User: The target is a ChlI/MoxR AAA lid domain-containing protein.

Target sequence: MAAVHLEEKVLDYVVELGFATREPTAYGMEDLEDLIEFGTSPRATIFLARTSRARAYVQGRDFVMPDDVKAMAPLVLRHRLRTTYEADARGIDADEIMRRVLAAVPAP

Starting binder: SDREEALAKIEKEVKVAIFSRDQAKALQKEQKNDPESDPGSDEYKELAKLYKKKGKQQEKILKEKLEERRRIQ

Predicted structure:
């Protein structure tokens, strides 16, 4: 898995997704501020990087593409961020939050 | 006015740089303090370096944007 190349700009994208869950207002997602209690952690970021490498490997590539990150991010991160009481009341779950985050954070 | 638009733009850029720098620093601390992390793994090391680099990069950007703001004012 370490043989699958993860270019710095793609790793930066992984990090930016985590930042967006932690400070959504910095990414223009002011409406998410009340919906996320705890954003993702460095362990979540490490795991997303690892699973993105695994996806690239299974796809027959020796390098990670942004699409690998986009595919894995909802699966990895939906259990690693914490929604608020407001999100529950509005019927907004972690999957919807991740959909908005992926739409807002530009891929390389 | 053009001056007011420039100030609004630079204020937003300053705010983003502050958030990114502060978040990079907070995540460095969280990573270092996580007892379940493996500091010897390649992904850990690469992430630690990136958080540090982003923090320094954003601090430099912030310094430049504050100087730019001062010149507009």

Every structure and binding outcome discussed here is computed, not measured.

The first step changes the binder's A to R at position 24. What happens?

Reply: Binder A24 only grazes target F19. With arginine there, the design is predicted to bind worse. No reliable pose emerges to explain why, and the starting design remains the baseline.

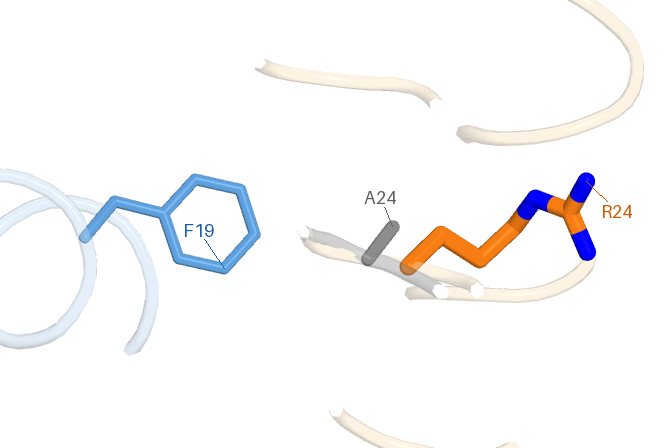
A to R at position 24, overlaid on the earlier pose near target F19, with the old side chain gray, the new one orange and target residues blue. The close-ups each come from a single predicted structure, whose polar contacts are dashed; some don't hold up in repeat predictions, and the text doesn't count them.

User: What about Q to D at position 23?

Reply: Q23, in the binder's first helix, rests against target F19 and R22 and hydrogen-bonds to that arginine. The substitution is predicted to be harmful. The variant cannot be placed with confidence, so it is only a guess that aspartate is too short to keep those contacts.

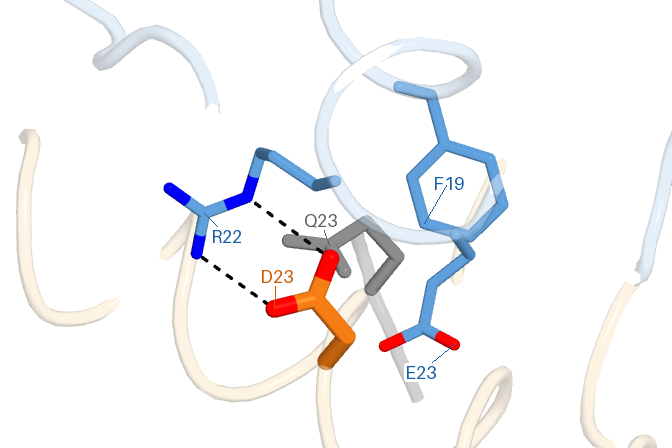
Q to D at position 23, with target F19, R22 and E23.

User: And E to M at position 46?

Reply: E46, in the binder's second helix, forms a salt bridge with target R53. Computed binding goes up sharply. Methionine gives up the bridge and lies against target L6 and L11, suggesting that covering these leucines is worth more than the charge pair. This becomes the baseline.

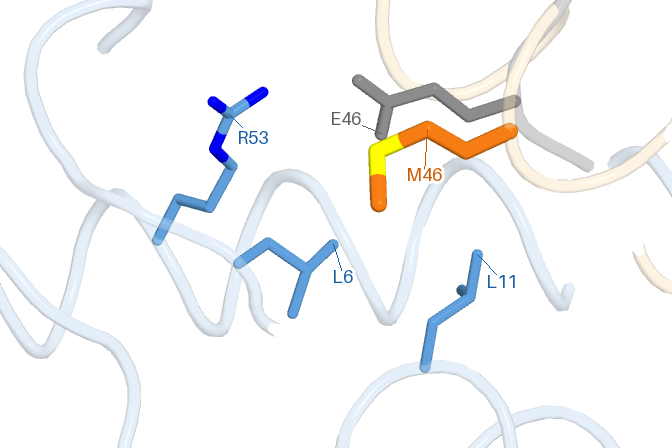
E to M at position 46, with target L6, L11 and R53.

User: The next step pairs L to S at position 27 with E to Q at position 36.

Reply: L27, in the binder's first helix, contacts target F19, R22 and P42, while E36, in the loop, lies against target R43 and forms a salt bridge with it. The modelled interface improves greatly. Serine only brushes the leucine's former partners, and glutamine stays against R43 with a hydrogen bond. Elsewhere, binder F19 gains contact with target F19. The smaller residue may let the helix settle differently, though this step cannot divide the credit. Both substitutions enter the baseline.

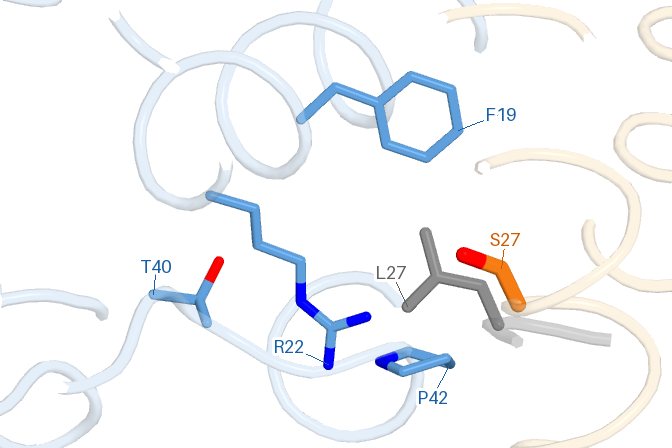
L to S at position 27, with target F19, R22, T40 and P42.

User: How does V to L at position 16 fare?

Reply: V16, in the binder's first helix, touches target A26. The variant is predicted to bind much worse. Leucine still reaches A26, but the contact between the two F19 rings is lost, as is binder D42's salt bridge to target R53. The extra bulk may nudge the binder out of place, and valine stays.

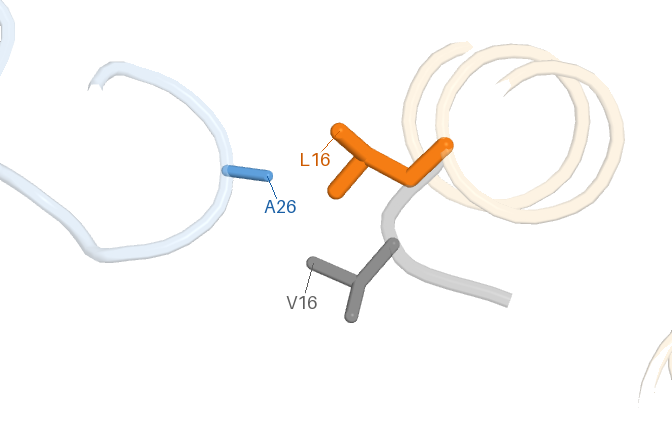
V to L at position 16, with target A26.

User: What about D to W at position 34 together with L to M at position 47?

Reply: D34, in the binder's loop, forms a salt bridge with target R43, and L47, in its second helix, sits against target P42, T45 and I46. The pair is predicted to be very harmful and is not kept. There is no trustworthy pose, and the cause could be the lost charge, disturbed packing or both.

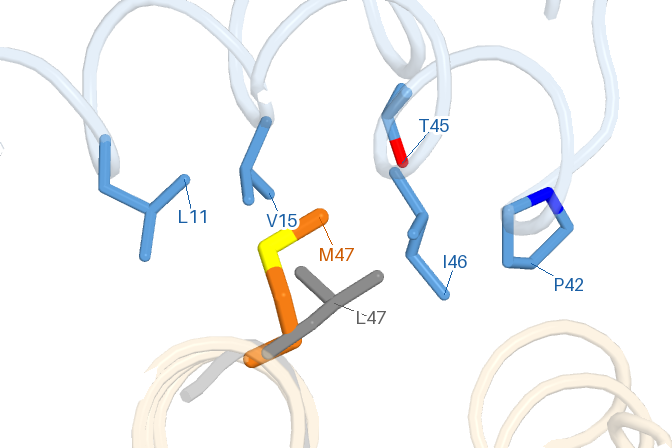
L to M at position 47, with target L11, V15, P42, T45 and I46.

User: Next come Q to E at position 36 and S to L at position 37.

Reply: In the binder's loop, Q36 touches and hydrogen-bonds to target R43, which S37 hardly reaches. Computed binding goes up. Glutamate restores the salt bridge, and leucine lies against target R43 and I46. Arginine offers both a charged tip and a hydrocarbon stem, so an acid beside a nonpolar residue plausibly suits it. Neither substitution is tested alone, and both join the baseline.

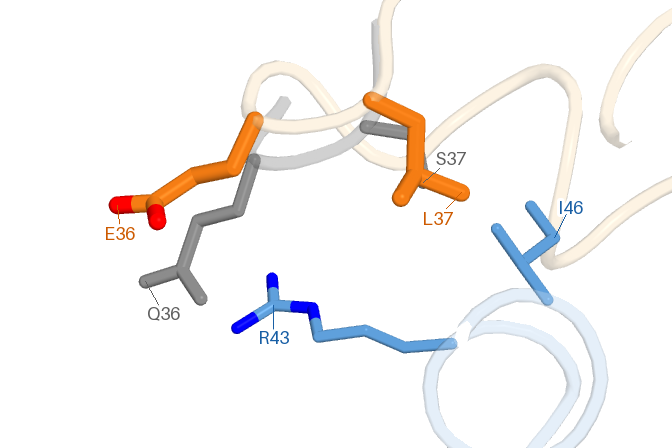
Q to E at position 36 and S to L at position 37, with target R43 and I46.

User: What follows from Q to F at position 23 with M to V at position 46?

Reply: Binder Q23 now contacts target F19, and binder M46 contacts target L6. The modelled interface deteriorates badly, so the baseline holds. With no dependable pose, this step cannot show which substitution is responsible.

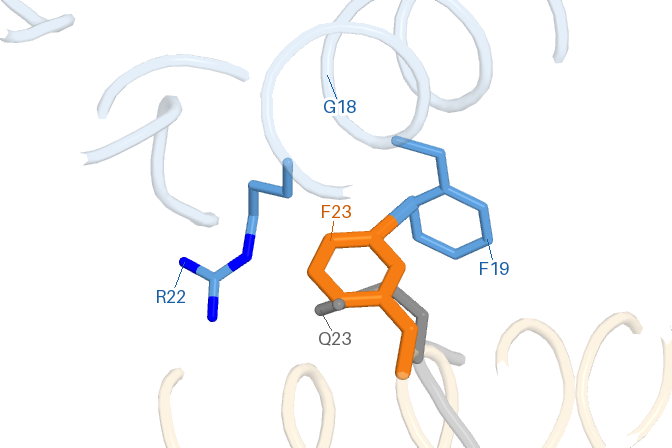
Q to F at position 23, with target G18, F19 and R22.

User: And S to L at position 27 with D to E at position 42?

Reply: Binder S27 lightly touches target F19, R22 and P42, while D42, in the second helix, pairs with target R53. This design is predicted to bind worse and is set aside. Glutamate keeps the salt bridge and leucine presses against all of serine's neighbors, but binder F19 loses target F19 and A26. Filling one spot seems to cost packing further along the helix.

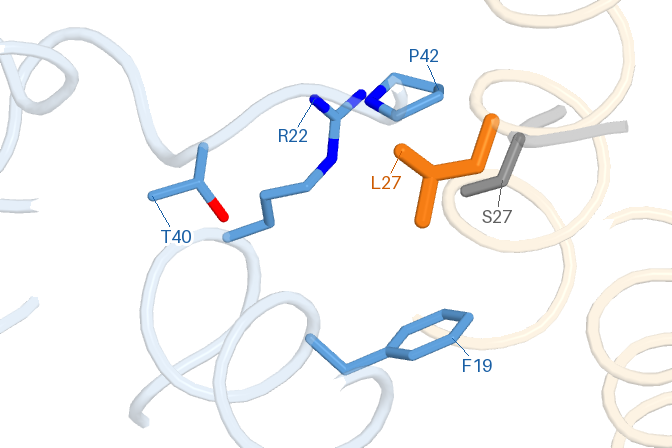
S to L at position 27, with target F19, R22, T40 and P42.

User: What does S to L at position 27 do alone?

Reply: The serine starts with the same light contacts to target F19, R22 and P42. Computed binding goes down steeply. Leucine again fits against those residues, and again binder F19 loses target F19 and A26. Binder Q23 also leaves target F19. A small side chain here appears to let the rest of this helix sit better, so serine stays.

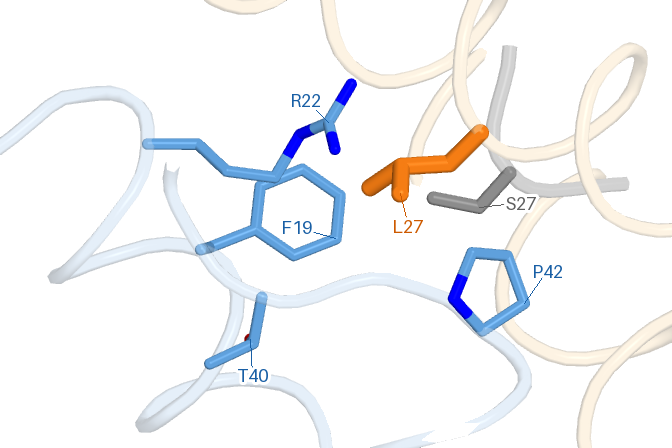
S to L at position 27, with target F19, R22, T40 and P42.

User: And M to V at position 46 alone?

Reply: Binder M46 reaches target L6. The substitution is predicted to be very harmful. Valine touches target L11 instead, and binder D42 loses its bridge to target R53. Being nonpolar is apparently not enough, and methionine's length and flexibility probably matter. The baseline keeps it.

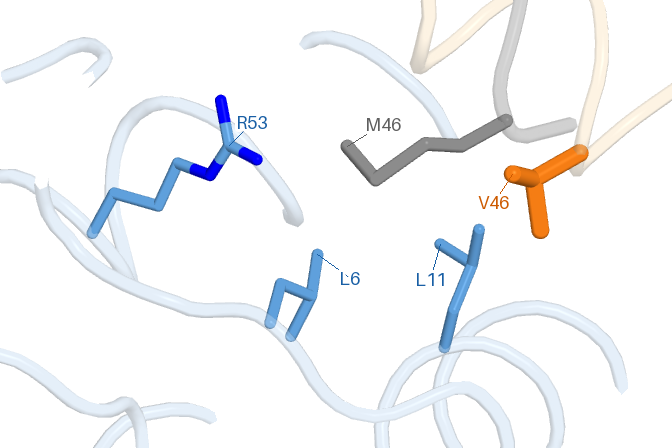
M to V at position 46, with target L6, L11 and R53.

User: How does A to R at position 24 behave on the current baseline?

Reply: Binder A24 still only skims target F19. The variant is predicted to bind far worse. Arginine adds no real contact, the binder shifts, and packing is lost at target F19, I46 and L11. The long side chain may be hard to accommodate in this arrangement, and alanine remains.

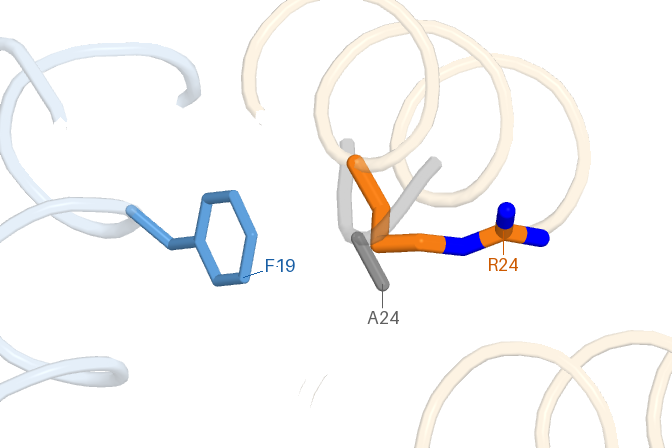
A to R at position 24, with target F19.

User: Suppose A to R at position 24 comes with S to L at position 27.

Reply: Both original residues graze target F19, and S27 also brushes target R22 and P42. Together the substitutions are predicted to be harmless, although each alone is very harmful on this baseline. Arginine now lies against target F19 and forms a salt bridge with target E23, while leucine contacts target F19, R22 and P42. Leucine may position the helix so that arginine can compensate for lost packing. With no net gain, the baseline stands.

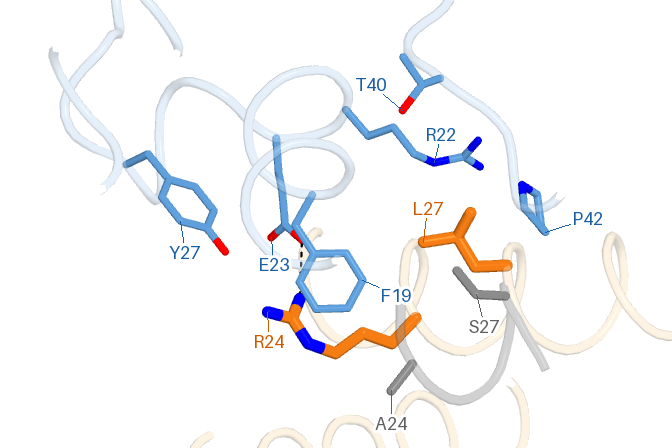
S to L at position 27 and A to R at position 24, with target F19, R22, E23, Y27, T40 and P42.

User: What about F to S at position 19 with S to L at position 27?

Reply: Binder F19, in the first helix, rests on target F19, E23 and A26, and binder S27 skims target F19, R22 and P42. Computed binding is about unchanged, as is the baseline. The new serine hydrogen-bonds to target E23, leucine makes its usual contacts, and binder S20 meets target F19. Leucine perhaps costs less when position 19 no longer depends on seating a ring.

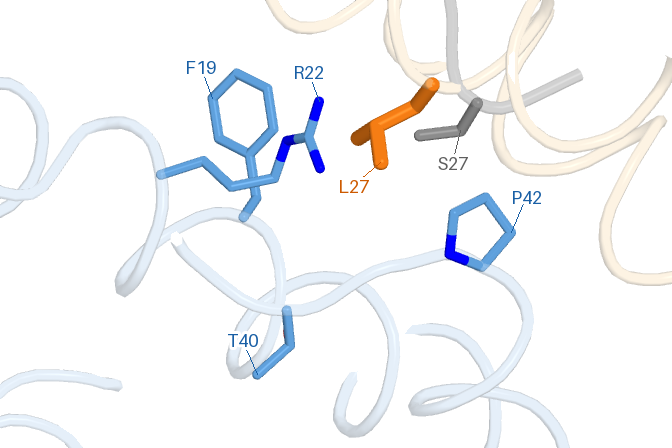
S to L at position 27, with target F19, R22, T40 and P42.

User: And F to S at position 19 by itself?

Reply: This removes the ring that touches target F19, E23 and A26. The substitution is predicted to be harmless, though it is not carried forward. Serine hydrogen-bonds to target E23, binder S20 to target E16, and binder Q23 to the backbone of target F19. These polar contacts may offset the missing ring.

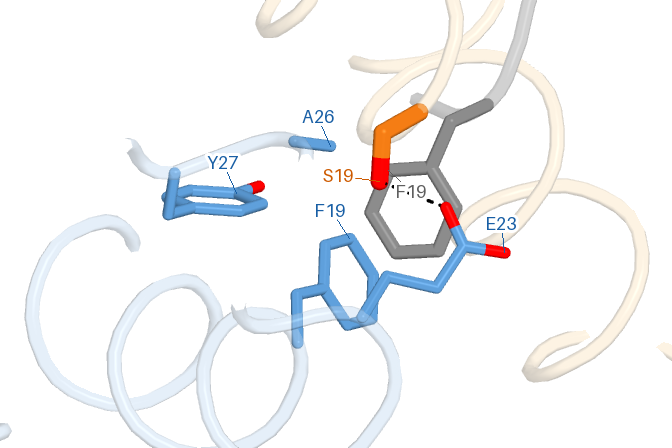
F to S at position 19, with target F19, E23, A26 and Y27.

User: The next step combines A to R at position 24 and D to E at position 42.

Reply: Binder A24 scarcely meets target F19, and binder D42 forms a salt bridge with target R53. The modelled interface deteriorates severely, and the pair is dropped. The binder shifts, and neither new residue holds a stable contact. This resembles the effect of arginine alone, making it the likelier cause.

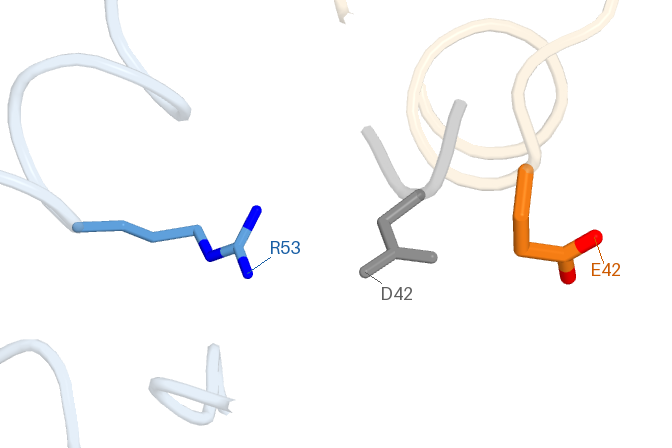
D to E at position 42, with target R53.

User: What about F to S at position 19 with A to R at position 24?

Reply: Binder F19 contacts target F19, E23 and A26, while binder A24 just reaches target F19. Computed binding goes down, and the baseline stays. Serine hydrogen-bonds to target E23, and arginine lies on target F19 without bridging to E23. Contacts with target I46, A49 and L11 are lost, which may outweigh the local gains.

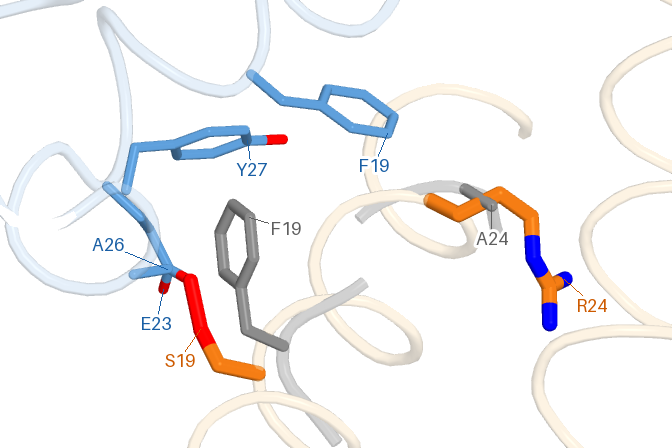
F to S at position 19 and A to R at position 24, with target F19, E23, A26 and Y27.

User: And D to E at position 42 alone?

Reply: Binder D42 pairs with target R53. The variant is predicted to bind about equally well. Glutamate keeps the salt bridge, suggesting that either acid can serve, and the baseline retains aspartate.

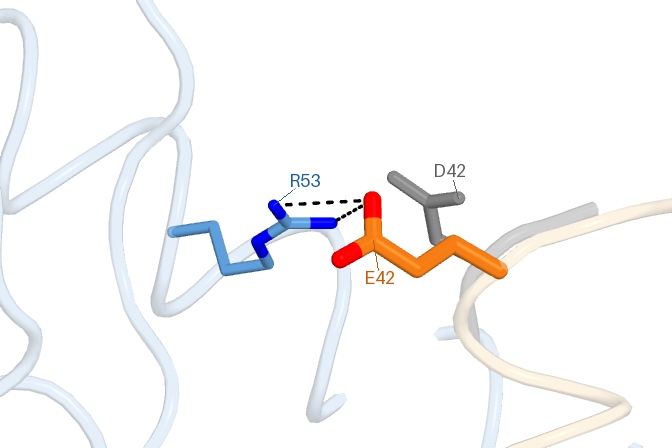
D to E at position 42, with target R53.

User: Which design comes out best overall?

Reply: It is the baseline carrying L to S at position 27, S to L at position 37 and E to M at position 46, with position 36 back at its original glutamate. It is predicted to bind far better than the start, and its interface is modelled with confidence.

Final binder: SDREEALAKIEKEVKVAIFSRDQAKASQKEQKNDPELDPGSDEYKMLAKLYKKKGKQQEKILKEKLEERRRIQ

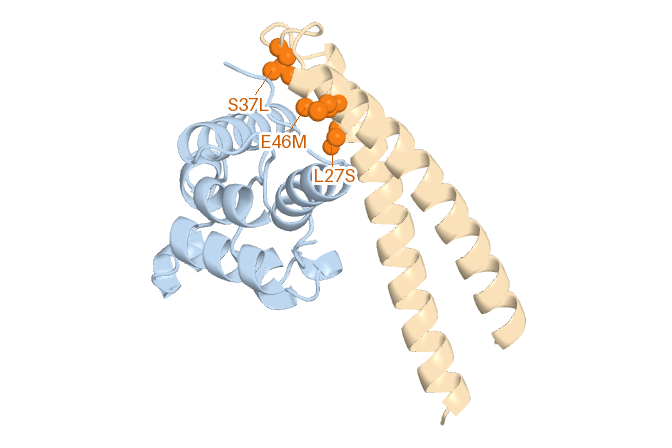
The whole final complex, with the target pale blue, the binder pale orange and side chains that differ from the start as orange spheres.

User: What does this target want from a binder?

Reply: The predictions favor a nonpolar face on the binder's second helix. A long, flexible M46 reaches target L6, while binder Y44, L47, L50 and Y51 cover target L11, V15, F19 and I46. Complementary charges surround it: binder E43 and an acid at position 42 engage the target's R50 and R53 patch, and binder K53 and K54 meet target E8, D12 and E16. Many of these positions are never varied, so their roles rest on modelled contacts alone.

In the binder's loop, the favored combination is acidic D34 and E36 around target R43, with nonpolar L37 against target R43 and I46. On the first helix, binder E30 pairs with target R22, and the predictions favor keeping V16, Q23 and small residues at positions 24 and 27. Position 19 accepts phenylalanine or serine.

They disfavor leucine at 16, aspartate at 23, valine or glutamate at 46, and tryptophan at 34 combined with methionine at 47. Arginine at 24 and leucine at 27 are each predicted to be harmful alone but harmless together, so neighboring positions on this helix need to be judged in combination.